Side-chain swaps in a minibinder against a molybdopterin synthase subunit

Target, the molybdopterin synthase sulfur carrier subunit from Macrococcus canis: MENNGLVVKEDTIQIIRGDMMKVLYFAHIKAKLDRTEDQFTFAEPITVQQFRNHLYETYPIIQSEKFQIAVNEEFVRDEDIINNQDTVALIPPVSGG

Starting binder, 87 residues: SPDARRIRELIAVLRELTARLKPLREILEALNAKKKAGKGDKDVVAEIAAAEDAVDMAIIRLVQEKGPLREELRRVERRLERERRAQ

This is the structural model for those sequences.
Amino acid sequence: MENNGLVVKEDTIQIIRGDMMKVLYFAHIKAKLDRTEDQFTFAEPITVQQFRNHLYETYPIIQSEKFQIAVNEEFVRDEDIINNQDTVALIPPVSGG
Amino acid sequence: SPDARRIRELIAVLRELTARLKPLREILEALNAKKKAGKGDKDVVAEIAAAEDAVDMAIIRLVQEKGPLREELRRVERRLERERRAQ
């Protein structure tokens, strides 16, 4: 096995693990997916819109859900860029109590 | 200047809010691990799920609180930059 960045993903050292996009799920989205987080890697930085599309393709069950996307704890617009090192969070709207 | 002072204030508040997020995310990770360990006991799972939801809501509120402050920071920074160029 050669020592490239992909080997890093399989628990080998010499690491580019900081190059993975971490995605965090909250509240009912977490429950629907039965997941607290994911890690994604893309060949190049992608727009927020492209990330939404990928997410819907990966998890069709959340297509009906409303949420904003936060990158590194800041809300972003669909045209903004996400890098593989970023932490992305799906933030559902505040529901009435 | 007033803008420089406001920038410093906004940065300080944003740093404080960010500092509150880290321990909440750590608590959330610990709760999730405990939920997986106790999955055979529905009372334990239900109690942990309720705690998880409370932490989720706290994180959501903090992120929502940061959003407008970050936007104001960008606006004030742009205004100060324009004033500096005009001089």

The site combines a nonpolar patch on the target (Phe26, Phe75, Ile91, Pro92) with the charged Lys30, Glu73 and Glu74. The binder presents mainly its second helix, while its first helix reaches target Glu73. All structures and binding outcomes here are computed predictions, not measurements. Each step modifies the working design, the best one so far, and swapped residues are always the binder's.

1. Gln64 to His, in the second helix. Status: predicted affinity greatly improved over the starting design. Gln64 rests only against target Phe75. Histidine keeps that contact, reaches target Ile91 and Val94, and hydrogen-bonds to the backbone of Pro92. A flat ring with a polar nitrogen seems well suited to this nonpolar spot with its accessible backbone. Binder Lys66 also gains a salt bridge to target Glu74. His64 enters the working design.

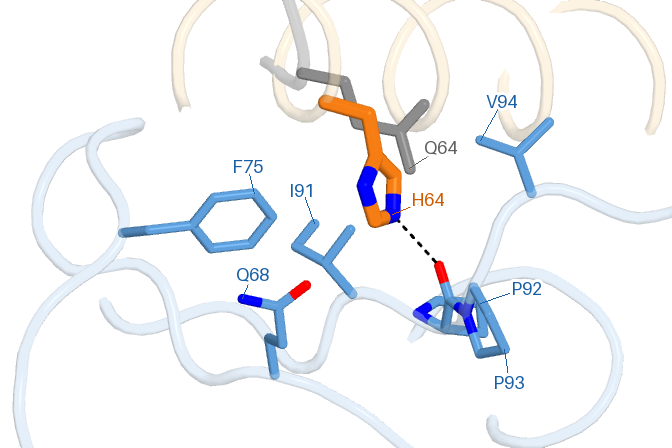
Gln64 to His beside target Phe75, Ile91, Pro92 and Val94, with the old side chain gray, the new one orange and target residues blue. Each close-up shows one of several predicted models, with close polar atoms joined by dashes; the text counts only contacts that most of the models share.

2. Asp56 to Glu, in the second helix. This variant's modelled binding is weaker than the working design's. Asp56 lies against target Phe26, hydrogen-bonds to the backbone of Ala27 and pairs with Lys30. Glutamate keeps the ring contact and salt bridge but loses the hydrogen bond. Binder Glu52 also lets go of target Lys30, and binder Ile59 of target Phe26. The extra methylene probably puts the carboxylate out of register. Asp56 stays.

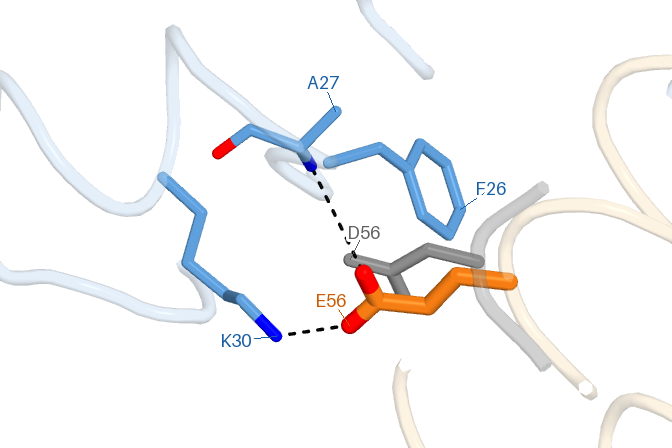
Asp56 to Glu near target Phe26, Ala27 and Lys30.

3. Asp56 to Trp. Direction of predicted binding: sharply downward. The complex cannot be modelled reliably, so the new contacts are unknown. A bulky, uncharged indole is presumably a poor substitute for a small carboxylate that serves both target Lys30 and the Ala27 backbone. The swap is dropped.

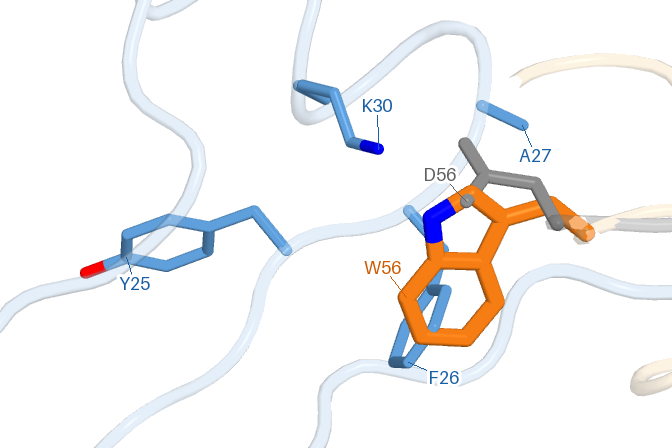
Asp56 to Trp, overlaid on the earlier pose, with target Tyr25, Phe26, Ala27 and Lys30.

4. His64 to Glu. As far as predicted binding goes, this is highly detrimental. Like the original glutamine, glutamate touches only target Phe75, giving up Ile91, Val94 and the Pro92 hydrogen bond. A carboxylate cannot donate to a backbone carbonyl and is likely costly to bury here. The bridge from binder Glu52 to target Lys30 also goes. His64 stays.

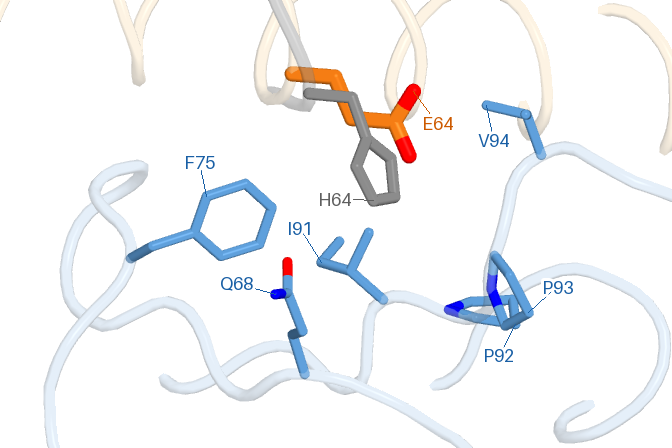
His64 to Glu among target Phe75, Ile91, Pro92 and Val94.

5. Met57 to Gln and Pro68 to Lys, both in the second helix. The pair is a predicted gain for binding. Residue 57 only grazes target Ala27 before and after, and residue 68 has no lasting hold on the target, so contacts do not explain the gain. Removing a proline may steady the helix, but neither swap is tested alone. Both enter the working design.

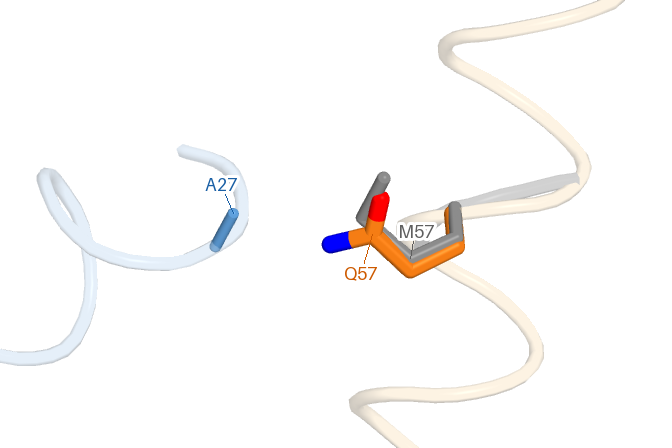
Met57 to Gln next to target Ala27.

6. Glu29 to Pro, Gln57 to Arg, Ile59 to Trp and Arg74 to Met. Status: predicted affinity greatly diminished. Ile59 leans on target Phe26, and tryptophan extends this to Glu73, Ala89 and Ile91. Residues 29 and 57 lose their faint touches on target Lys22 and Ala27, and binder residue 74 stays clear. The indole may crowd the interface, or the proline may distort the first helix; the effects cannot be separated. None is kept.

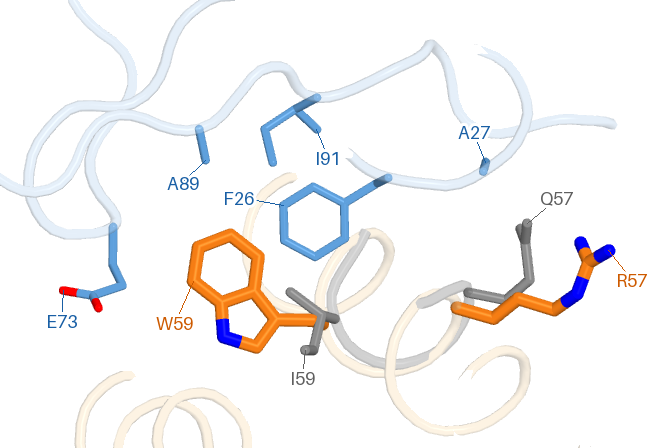
Ile59 to Trp and Gln57 to Arg, with target Phe26, Ala27, Glu73, Ala89 and Ile91.

7. Leu21 to Lys, Arg25 to His, Asp56 to Met and His64 to Ile. This variant's computed binding is far weaker than the working design's. No dependable arrangement emerges. In the first helix, Leu21 had rested against target Glu73 and Arg25 had formed a salt bridge with it. Methionine and isoleucine, meanwhile, cannot reproduce the side-chain hydrogen bonds of Asp56 and His64. Any of these changes could contribute, and all are discarded.

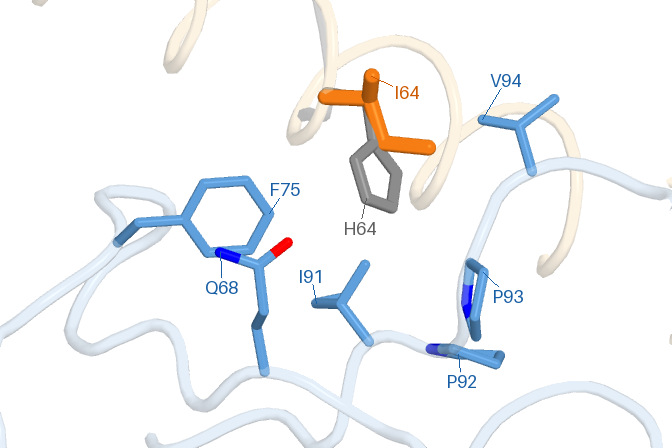
His64 to Ile, overlaid on the earlier pose, with target Phe75, Ile91, Pro92 and Val94.

8. Arg25 to Asn, Glu52 to Ser, Ile60 to Met and Lys66 to Asn. Direction of predicted binding: steeply downward. The binder's placement becomes uncertain. The swaps remove the charges that paired with target Glu73, Lys30 and Glu74, and replace a branched side chain seated against target Phe26 and Pro92. Lost charge complementarity is a plausible cause, though no swap is isolated. The working design stands.

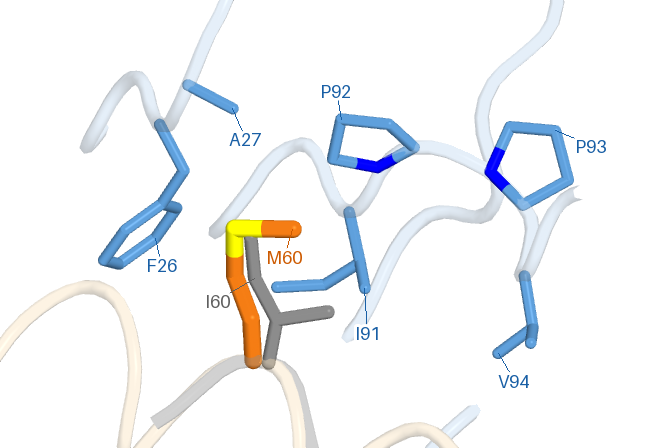
Ile60 to Met near target Phe26, Ile91, Pro92 and Val94.

9. Ile11 to Thr, in the first helix. For predicted binding, this is roughly neutral. Neither side chain engages the target, which probably explains why the added polarity matters little. Ile11 stays.

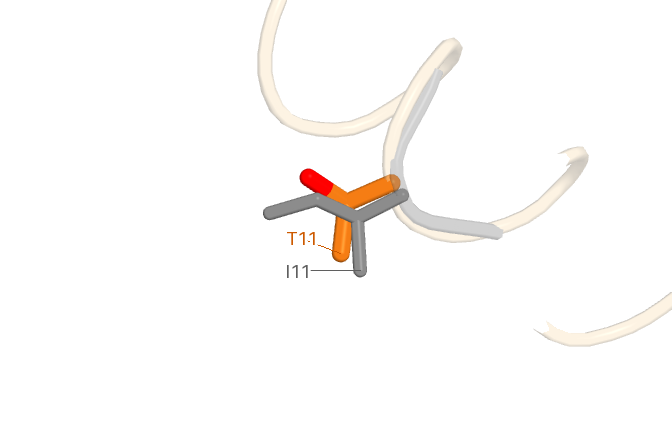
Ile11 to Thr, with no target residue close enough to draw.

10. Val63 to Tyr and Arg70 to Phe, both in the second helix. The pair is a predicted loss for binding. Val63 sits against target Phe75 and Ile91, and tyrosine adds Ala70 and Glu73. Phe70, however, gives up the salt bridge to target Glu74, and binder His64 slips off target Phe75 and Ile91. These losses may outweigh the wider coverage, but neither swap can be blamed alone. Neither is carried forward.

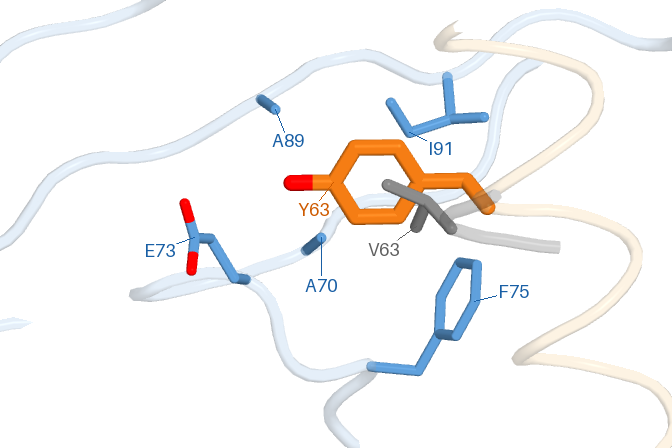
Val63 to Tyr among target Ala70, Glu73, Phe75, Ala89 and Ile91.

11. Arg25 to Gly, Asn32 to Val, Asp43 to Lys and Val63 to Thr. Status: predicted affinity diminished. Gly25 forfeits the salt bridge to target Glu73, from which binder Leu21 also withdraws. Val32 touches target Thr36 without asparagine's hydrogen bond. Thr63 keeps valine's contacts but brings a hydroxyl to a nonpolar surface, and residue 43 stays clear. The looser hold on target Glu73 is one possible cause. All four are dropped.

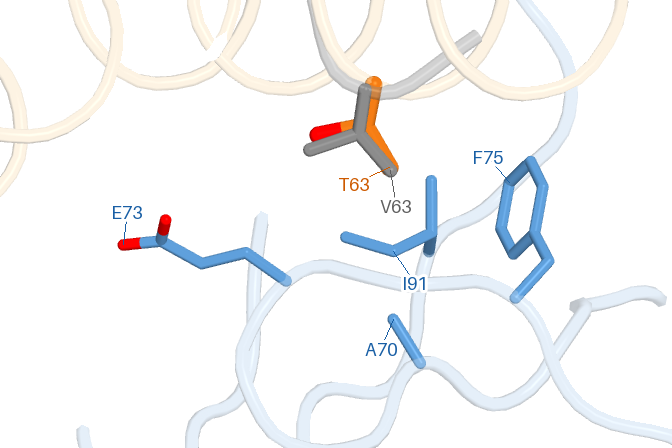
Val63 to Thr with target Ala70, Glu73, Phe75 and Ile91.

12. Arg20 to Gln, in the first helix. This variant's modelled binding is about on par with the working design's. Neither residue makes a persistent target contact, so this charge appears dispensable. Arg20 stays.

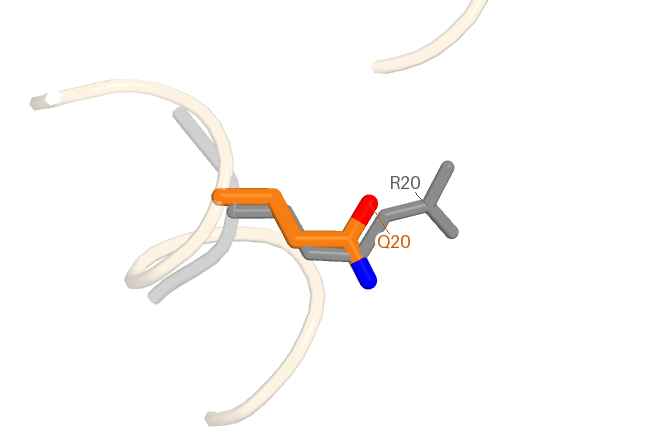
Arg20 to Gln, with no target residue within drawing range.

13. Leu21 to His and Ile60 to Val. Direction of predicted binding: strongly downward. His21 keeps leucine's contact with target Glu73 and adds a hydrogen bond, while Val60 still meets target Phe26 and Pro92. Binder Lys66 trades its bonds to target Glu74 and the Glu73 backbone for a salt bridge with Glu73. That rearrangement or valine's smaller volume may matter, but the contacts do not readily explain so large a drop. Both are discarded.

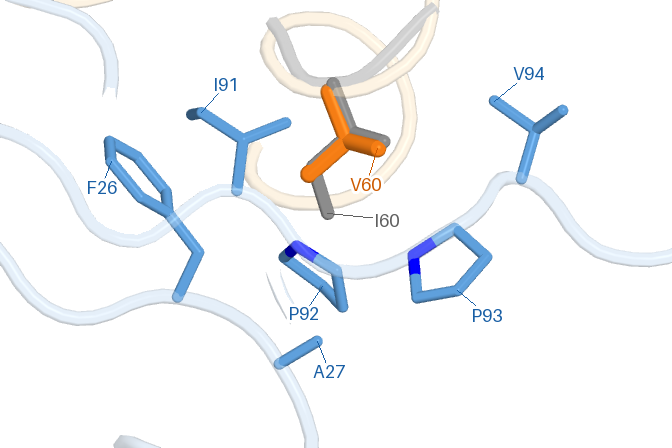
Ile60 to Val near target Phe26, Ile91, Pro92 and Val94.

14. Glu52 to Arg and Asp56 to Leu. For predicted binding, the pair is very detrimental. No trustworthy complex results. Both original acids paired with target Lys30, which would now face a like charge and a hydrocarbon. Leucine also cannot hydrogen-bond to the target's Ala27 backbone, a likely further cost. Both acids stay.

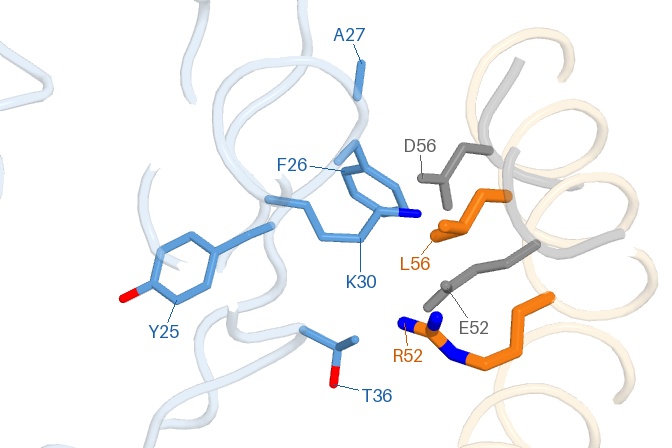
Asp56 to Leu and Glu52 to Arg, with target Phe26, Ala27, Lys30 and Thr36.

15. Val63 to Glu and Lys66 to Asn. The pair is a large predicted loss for binding. The binding mode is left unresolved. In the earlier pose, Glu63 would put a charge against target Phe75 and Ile91, near the acidic Glu73, and Asn66 could not form lysine's salt bridge to target Glu74. Either could be costly, and neither is kept.

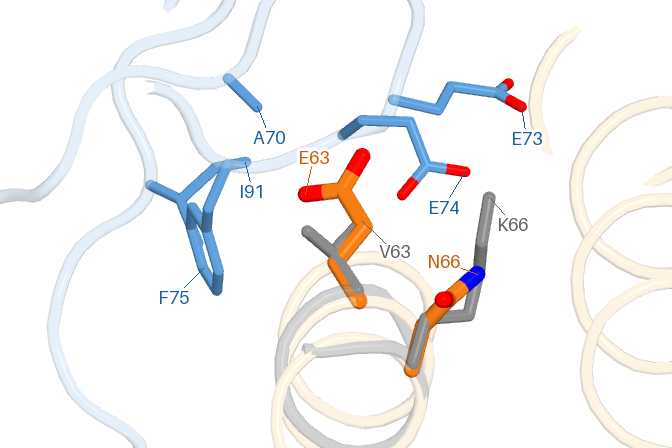
Val63 to Glu and Lys66 to Asn, overlaid on the earlier pose, with target Glu73, Glu74, Phe75 and Ile91.

16. Asp3 to Asn, Asn32 to Val, Lys35 to Arg and Val63 to Tyr. Status: predicted affinity improved. Tyr63 again spreads over target Ala70, Glu73, Phe75 and Ile91. Unlike in step 10, binder Arg70 keeps its salt bridge, and binder His64 holds target Ile91 while ceding Phe75. Val32 meets target Thr36 without a hydrogen bond, Arg35 brushes target Lys30 and Thr36, and residue 3 stays clear. The tyrosine plausibly helps in this setting, but the credit belongs to the group. All four are kept.

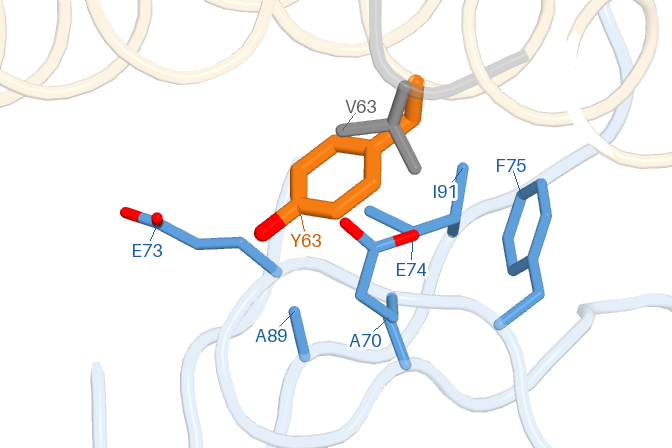
Val63 to Tyr with target Ala70, Glu73, Glu74, Phe75, Ala89 and Ile91.

The best design overall comes from step 16 and carries Asn3, Val32, Arg35, Gln57, Tyr63, His64 and Lys68. Its interface is confidently modelled, and its predicted binding is far stronger than the starting design's.

Final binder: SPNARRIRELIAVLRELTARLKPLREILEALVAKRKAGKGDKDVVAEIAAAEDAVDQAIIRLYHEKGKLREELRRVERRLERERRAQ

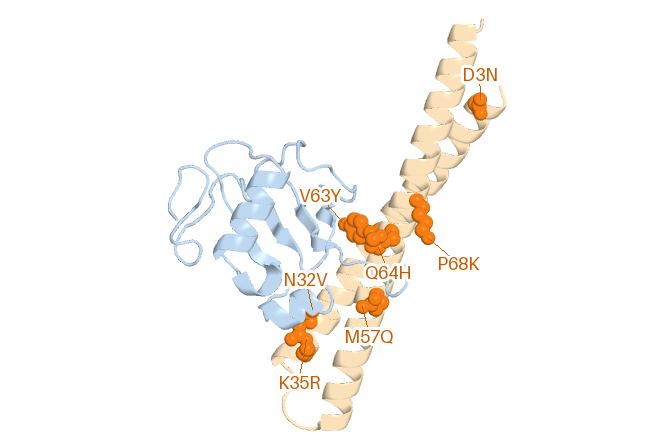
The final complex, target pale blue and binder pale orange, with side chains that differ from the start as orange spheres.

The predictions favor a second helix that covers the target's nonpolar patch and anchors to the backbone on either side. The clearest preferences, from single swaps, are binder His64, for its ring and its bond to target Pro92, and binder Asp56, short and acidic, for target Ala27 and Lys30. Binder Ile59 and Ile60 cover target Phe26, and binder position 63 suits valine or, in the right company, tyrosine against target Phe75 and Ile91.

Around this core, the predictions favor complementary charges, though the evidence comes from combined swaps: binder Glu52 for target Lys30, binder Arg25 with Leu21 for target Glu73, and binder Lys66 and Arg70 for target Glu74. They disfavor longer or nonpolar side chains at 56, acid at 64 and probably 63, and probably proline within the helices. Extra contacts alone are no guarantee of better predicted binding, especially when existing hydrogen bonds or salt bridges are lost.